# Designing a minibinder for human lipocalin-6

The target was human epididymal-specific lipocalin-6, a member of a protein family built around a β-barrel. Its binding site combined strands bearing hydrophobic and polar side chains with neighbouring loops rich in charged residues.

Target sequence: VWLGRLDPEQLLGPWYVLAVASREKGFAMEKDMKNVVGVVVTLTPENNLRTLSSQHGLGGCDQSVMDLIKRNSGWVFENPSIGVLELWVLATNFRDYAIIFTQLEFGDEPFNTVELYSLTETASQEAMGLFTKWSRSLGFLSQ

Starting binder, a helical protein of 94 residues: DEVVDRVNRITDAEEMPSKAEIDEAFRARKALADEAEARGNLELYRTLRAWMENLKLYILARLRGSRDSENGRFYRRRTKALSARYLELAREAQ

In silico complex, binder last:
Amino acid sequence: VWLGRLDPEQLLGPWYVLAVASREKGFAMEKDMKNVVGVVVTLTPENNLRTLSSQHGLGGCDQSVMDLIKRNSGWVFENPSIGVLELWVLATNFRDYAIIFTQLEFGDEPFNTVELYSLTETASQEAMGLFTKWSRSLGFLSQ
Amino acid sequence: DEVVDRVNRITDAEEMPSKAEIDEAFRARKALADEAEARGNLELYRTLRAWMENLKLYILARLRGSRDSENGRFYRRRTKALSARYLELAREAQ
């Protein structure tokens, strides 16, 4: 599927972020997120994507908002602490999962991740398979 | 230790510090990791790389929540444990 033809409306709605992979995760003690994050994607009046992230915290529900601006083949978020974050949809069935690639830079070094977004709290075999395939092809998981 | 203090300021702050401060902390860690690798101190090198990775994951978690969120606390705790391990290995290397 050509992602440049993706209608942003098809990414809207609630998602669970179930997994993350990154290049240097093999030096970390654990591979996956500790807790699932809920993300609701909506449109802004300017036709950008707004993400509302929710997870448990010490004082109850912990929330954060990011507005993503469409650029060429991906989405961009920027703030004073992280600089520029670029986000691409690597794969989606336009219904119940998306495989999301994120790029950041820290200290002149790139930091890239692949994330699994799922409509349900348990990923389908198709979604998990694609997450694993992309993670391996980018060198984030060993064989 | 000044390198540990820089990381602690990032993980301890309620509001994330500036990009410049964050980048400085990563550059300092990378320099130490490159030195450890060049000297063949693989345990120190691996610890520094893991420390940097967990700090990156903490910062990513902060885009979606506070430092007190489940994922914020998870990566903050791991980053602090790796800071302690780094100090042990750095003293042994002196």

All structures and effects on binding described here came from computation rather than experiment. Each trial made several changes to the incumbent, the best binder so far, so any explanation in terms of a single change is an inference.

## The binder's third helix, fourth helix and connecting loop

Trial 1, E53N+G65Y+D68N, weakened predicted binding relative to the incumbent. Binder Gly65 had only grazed the target, whereas Tyr65 lay against target Val37, Ser53, Ser54 and Gln55. Binder Asn53 moved a hydrogen bond from target Ser22 to Glu24, and Asn68 kept the backbone pairing with target Leu58. Despite the added contact, the loop may have missed glycine's small size or flexibility.

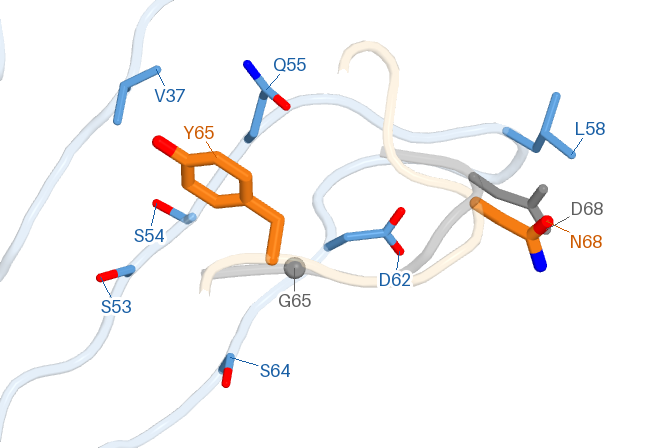
G65Y and D68N near target Val37, Gln55 and Leu58, with old side chains gray, new ones orange and target residues blue. Each close-up shows one of several predicted models, with close polar atoms joined by dashes; the text goes by what most predictions agree on, which may be fewer bonds.

With R27N+S69L+R73Y, in trial 2, the target was predicted to be held more weakly. Binder Asn27 replaced a salt bridge to target Asp108 with a hydrogen bond to its backbone. Binder Leu69 left target Asp62 for His56 and Gly57, and binder Tyr73 lost touch with target Leu58. The whole binder shifted, perhaps to accommodate the bulkier leucine.

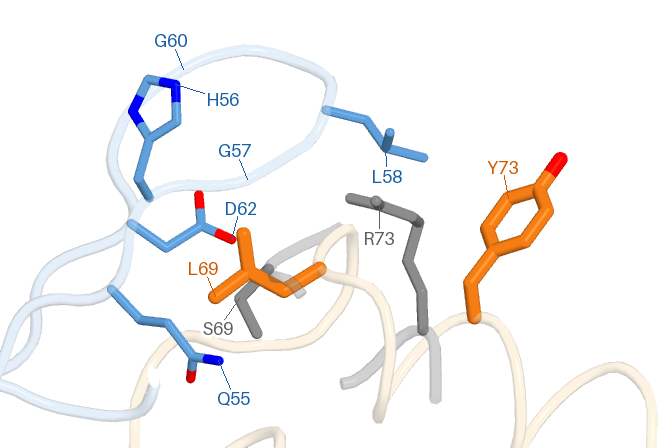
S69L and R73Y near target Gln55, His56, Leu58 and Asp62.

The R73Q+F74Y+R78K variant of trial 3 was modelled to engage the target slightly more strongly, and became the incumbent. Binder Gln73 still rested on target Leu58, but Tyr74 and Lys78 gave up steady contact, including a salt bridge to target Glu30. Elsewhere, binder Lys56 gained a salt bridge to target Glu24. The changed residues' own contacts did not explain the gain.

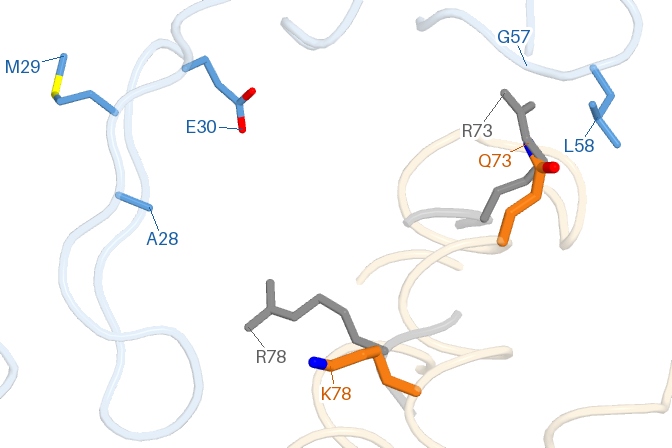
R78K and R73Q near target Glu30 and Leu58.

## Around the target's Ser81 and Glu24 loops

In trial 4, the predicted affinity of K19Q+E53H+L57N came out about even, so the incumbent stayed. Binder Gln19 kept the backbone pairing with target Pro80 but lost lysine's hydrogen bond to the backbone of target Glu105. Binder His53 spread across target Ser22, Glu24 and Phe27, while binder Asn57 surrendered most of leucine's packing. Gains and losses may have cancelled.

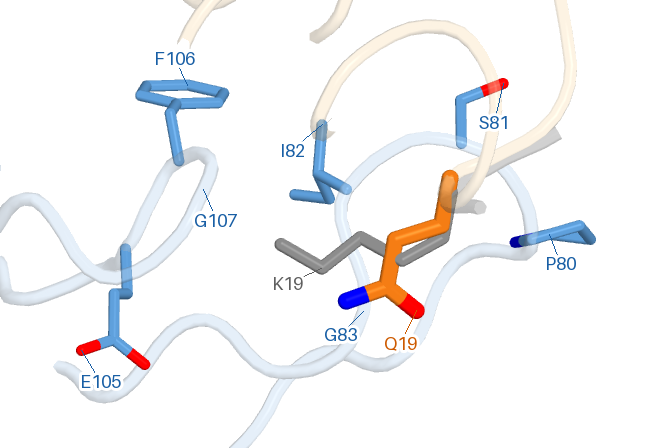
K19Q near target Pro80, Ser81 and Glu105.

With N8D+S18P+Q73R, in trial 5, computed binding stayed roughly put, and nothing was carried forward. Before and after, binder position 8 had no steady partner, position 18 only brushed target Pro80 and Ser81, and position 73 leaned on target Leu58.

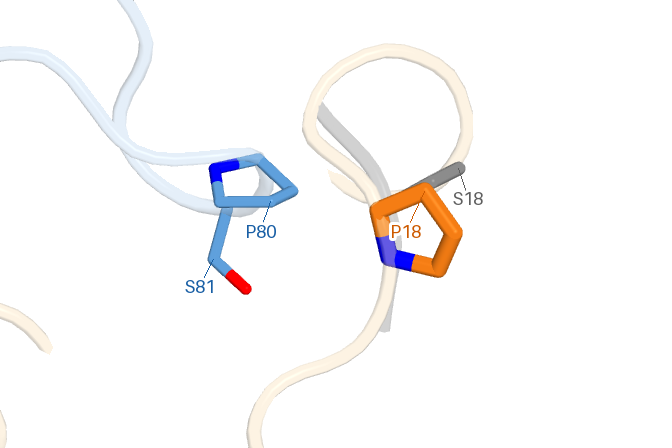
S18P near target Pro80 and Ser81.

Trial 6, P17R+E53H+Y75W, greatly weakened predicted binding. Binder His53 formed hydrogen bonds to target Ser22 and Glu24, and binder Trp75 reached target Asp32. However, the binder shifted, and its backbone at positions 16, 17 and 19 lost the hydrogen bonds to target Ser81 and Pro80. Proline restricts backbone motion, so Pro17 may have helped shape this binder loop, although the bulky tryptophan could also have driven the shift.

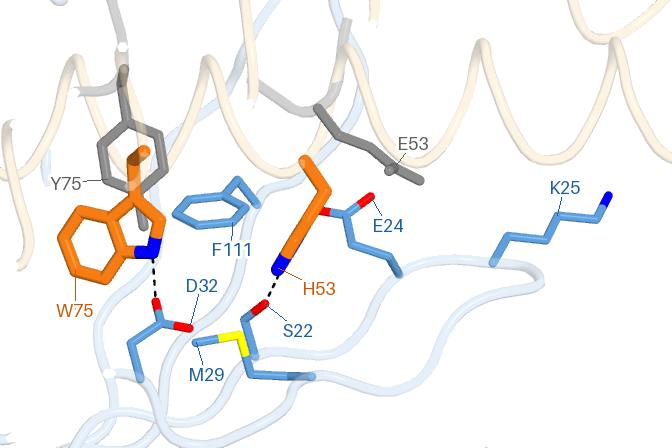
E53H and Y75W near target Ser22, Glu24, Met29 and Asp32.

## The target's Phe106 and Phe111 patch and the Gln55 strand

With T11I+K56P+Q73R, in trial 7, the target was expected to be held about equally tightly, and the incumbent remained. Binder Pro56 lost lysine's salt bridges to target Glu24 and Glu109 but touched Phe106 as well as Phe111. Binder Ile11 made no steady contact, and Arg73 stayed on target Leu58. Those salt bridges therefore seemed replaceable.

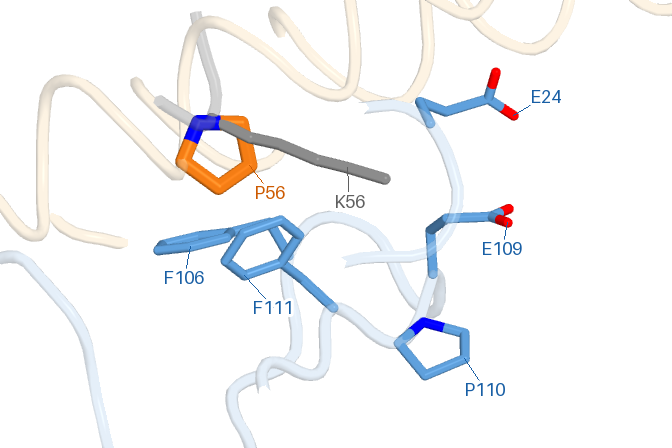
K56P near target Glu24, Phe106, Glu109 and Phe111.

The M16H+M52N+S69N variant of trial 8 was modelled to engage the target about as strongly as the incumbent did, and was not kept. Binder Asn52 gained a hydrogen bond to target Glu109, and Asn69 exchanged packing for hydrogen bonds to target Gln55 and His56. Binder positions 16 and 17 lost their backbone bonds to target Ser81. New polar contacts often gain little, because they replace bonds to water.

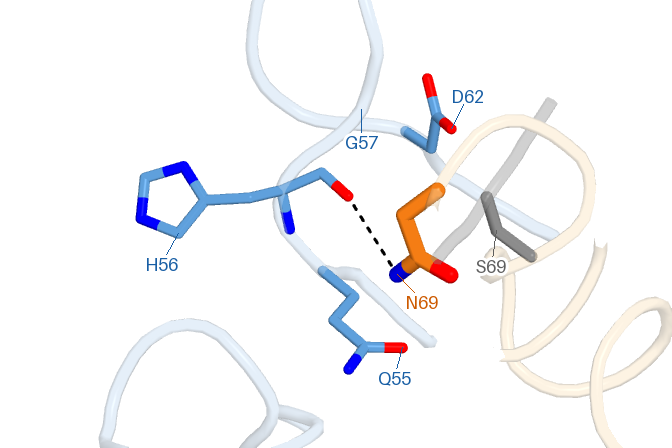
S69N near target Gln55, His56 and Asp62.

In trial 9, the predicted affinity of K19I+E53N+I59M came out far behind. The binder could not be placed reliably, leaving its new contacts unknown. In the incumbent, binder Lys19 had lain along target Pro80 to Gly83, Glu53 against target Glu24, and Ile59 against target Phe106. Disturbing any of these could have contributed.

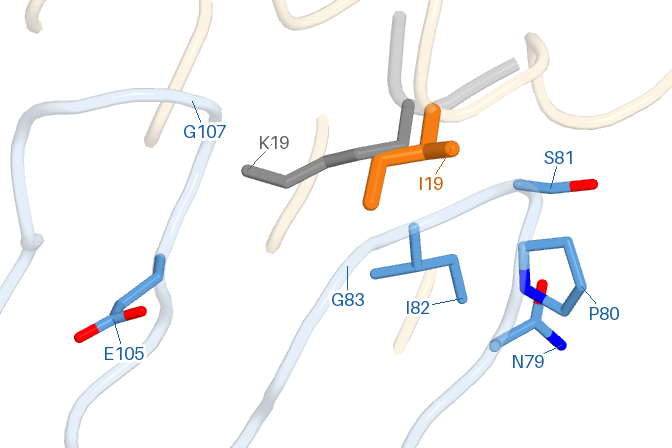
K19I near target Pro80, Ile82 and Glu105.

With K19Q+L63I+R64W, in trial 10, computed binding went down sharply, again without a trustworthy placement. Binder Leu63 had touched target Ile82, while binder Arg64 had made a salt bridge to target Glu115 and a hydrogen bond to Tyr117. Tryptophan cannot supply that charge. Since Gln19 had been tolerated in trial 4, suspicion fell on positions 63 and 64.

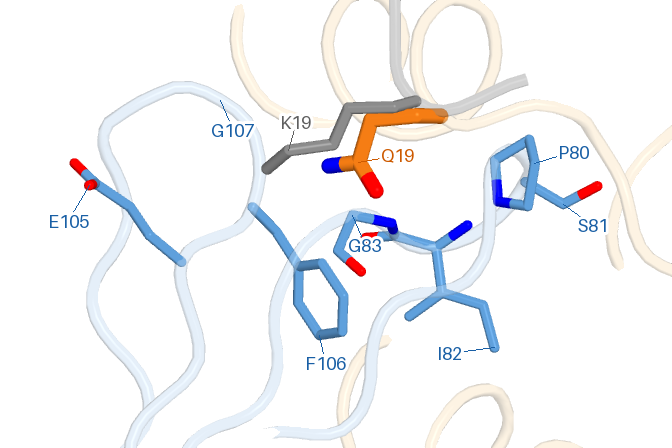
K19Q near target Ser81, Ile82 and Glu105.

Trial 11, P17N+D68W+Q73Y, left predicted binding essentially unchanged and was not adopted. Binder Asn17 lost the backbone bond to target Ser81, suggesting that proline was not indispensable. Binder Trp68 and Tyr73 both stayed with target Leu58. Position 68 paired through its backbone, which probably explained its tolerance of so different a side chain.

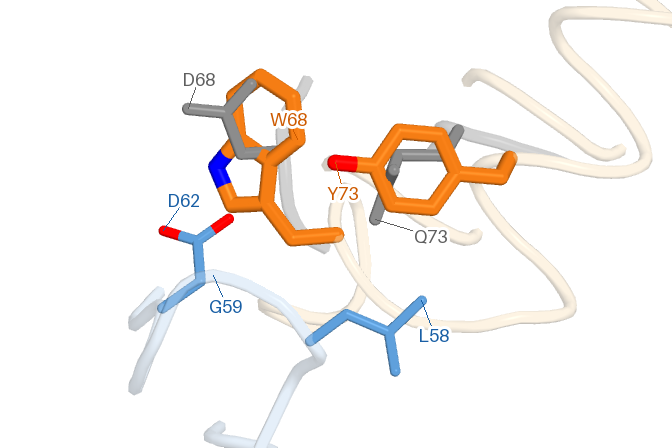
D68W and Q73Y near target Leu58, Gly59 and Asp62.

With K19L+K56F+S66I, in trial 12, the target was predicted to be held more tightly, and this variant became the incumbent. Binder Phe56 traded lysine's salt bridges for packing against target Leu104, Phe111, Asn112 and Thr113, a partly hydrophobic surface plausibly suited to an aromatic ring. Binder Leu19 lost the bond to target Glu105 but reached Phe106. Binder Ile66 exchanged hydrogen bonds to target Asp62 for contact with Val37 and Gln55. This trial alone could not divide the credit.

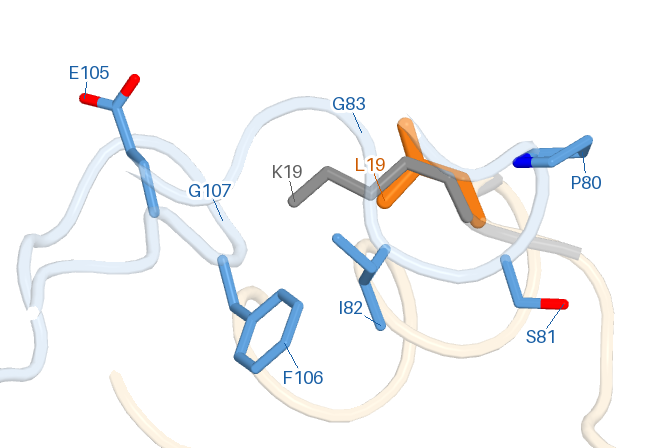
K19L near target Pro80, Ile82, Glu105 and Phe106.

The D23T+R27S+I66Y variant of trial 13 was modelled to engage the target less strongly. Binder Thr23 lost the hydrogen bond to the backbone of target Gly107, and Ser27 lost the salt bridge to target Asp108. Binder Tyr66 kept isoleucine's partners, so the loosened second helix seemed the likelier cause.

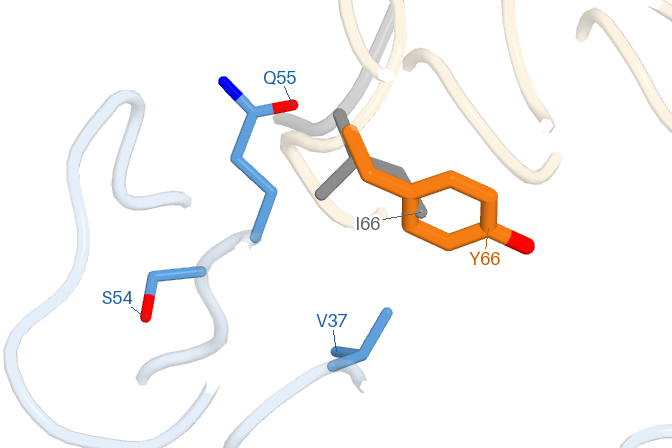
I66Y near target Val37, Ser54 and Gln55.

In trial 14, the predicted affinity of L19K+I66S+Y74F came out slightly ahead, and these returns to the starting residues were carried forward. Binder Lys19 and Ser66 recovered their hydrogen bonds to target Glu105 and Asp62, respectively, and binder Phe74 lay against target Lys34. Of the changes from trial 12, only Phe56 survived, making it the probable source of that gain, although the accompanying change at position 74 prevented a clean comparison.

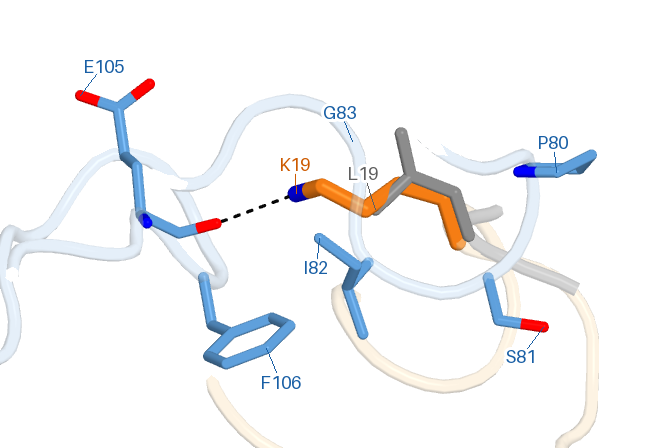
L19K near target Pro80, Gly83, Glu105 and Phe106.

## The target loops around the site

With E53T+L57Y+L63N, in trial 15, computed binding went down. Binder Thr53 lost hydrogen bonds to target Ser22 and Arg23, although binder Tyr57 picked up Ser22. Binder Asn63 kept its backbone bond to target Ser64 but no longer touched Ile82. Losing that hydrophobic contact may have outweighed the new bonds.

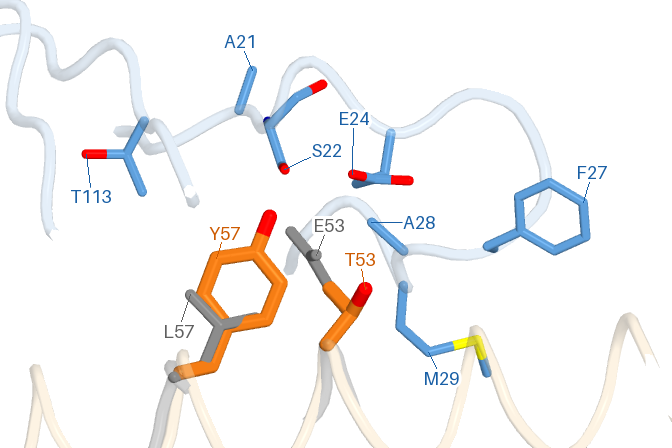
L57Y and E53T near target Ser22, Ala28 and Thr113.

Trial 16, K19I+G65R+D68W, greatly weakened predicted binding. Binder Ile19 moved its backbone pairing from target Pro80 to Ser81 and lost Glu105. Binder Arg65 pressed against target Val37 and Gln55, while Trp68 again stayed paired with target Leu58. Echoing trials 9 and 1, the result suggested trouble from β-branched isoleucine at position 19, bulk at position 65, or both.

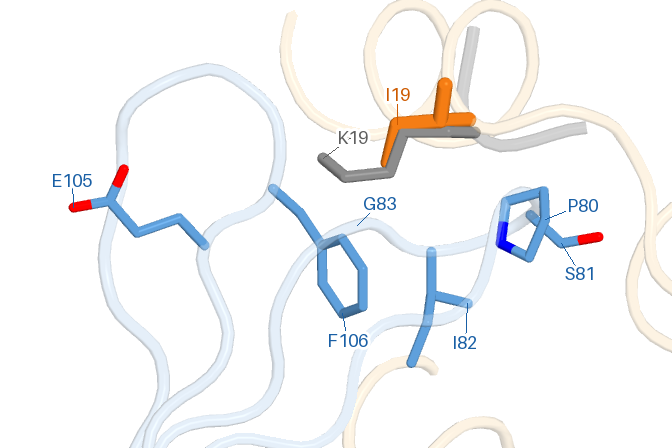
K19I near target Pro80, Ser81 and Ile82.

With R27F+I59W+L82E, in trial 17, the target was expected to be held far more weakly, and no dependable complex emerged. Binder Arg27 had paired with target Asp108, Ile59 with target Phe106, and Leu82 with target Phe27. Tryptophan may have crowded the interface, and glutamate would make a poor partner for a hydrophobic ring.

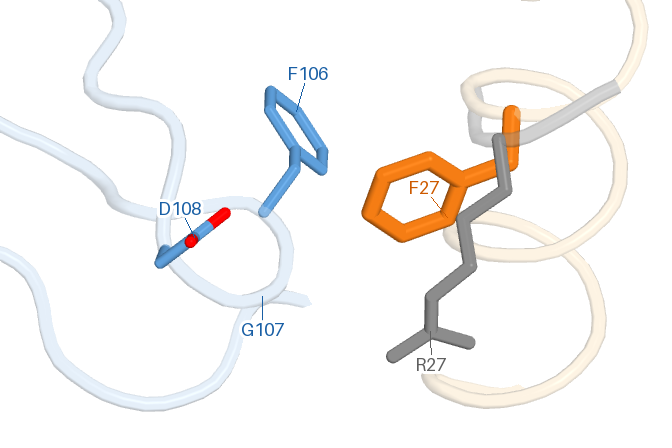
R27F near target Phe106, Gly107 and Asp108.

The R27L+F74Y+R85I variant of trial 18 was modelled to engage the target about as strongly as the incumbent did, and was not kept. Binder Leu27 stayed on target Gly107 without the salt bridge to Asp108, binder Tyr74 formed a hydrogen bond to target Glu30, and binder position 85 still had no steady partner. The salt bridge appeared dispensable in this combination.

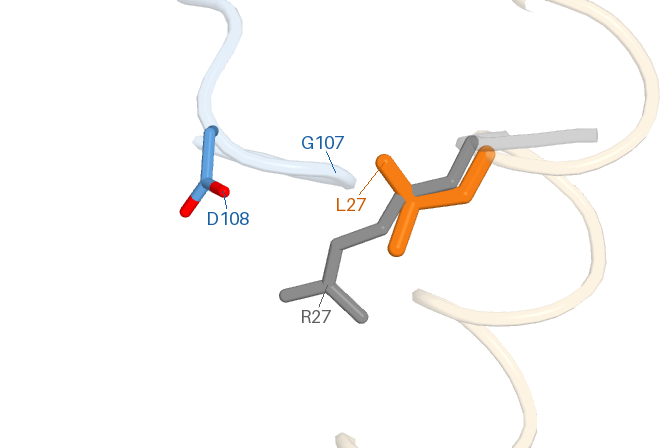
R27L near target Gly107 and Asp108.

## What the target wants from a binder

The best design was the incumbent from trial 14. It differed from the start by K56F+R73Q+R78K and was predicted to bind far better, with a confidently modelled interface in which binder Lys78 formed a salt bridge to target Glu30.

Final sequence: DEVVDRVNRITDAEEMPSKAEIDEAFRARKALADEAEARGNLELYRTLRAWMENLFLYILARLRGSRDSENGQFYRRKTKALSARYLELAREAQ

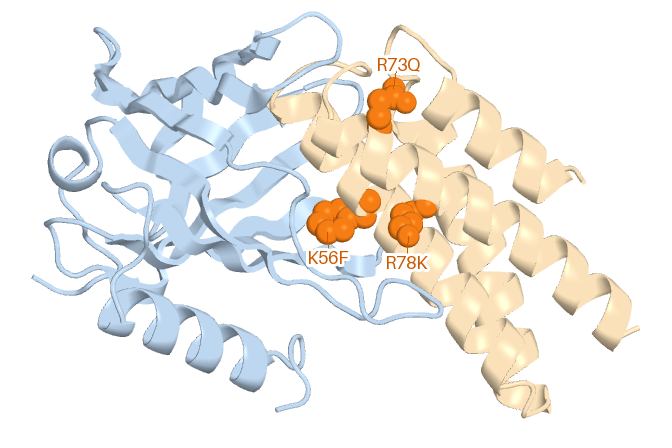
The final complex, with the target pale blue, the binder pale orange and the side chains that differ from the start as orange spheres.

The predictions favored hydrophobic cover for target Leu104, Phe106 and Phe111, supplied by an aromatic residue at binder position 56 together with Ile22, Phe26, Met52 and Ile59. Around that patch, they favored binders that kept specific polar contacts: Lys19 with target Pro80 and Glu105, Asp23 with target Gly107, Arg64 with target Glu115 and Tyr117, and Ser66 with target Asp62. Binder positions 68 and 73, beside target Leu58, accepted varied side chains.

The predictions disfavored binders carrying isoleucine at position 19, a large residue in place of Gly65, or replacements for Ile59, Leu63 or Arg64, though each was tested only alongside other changes. Overall, they favored filling the hydrophobic patch while preserving the hydrogen bonds around it.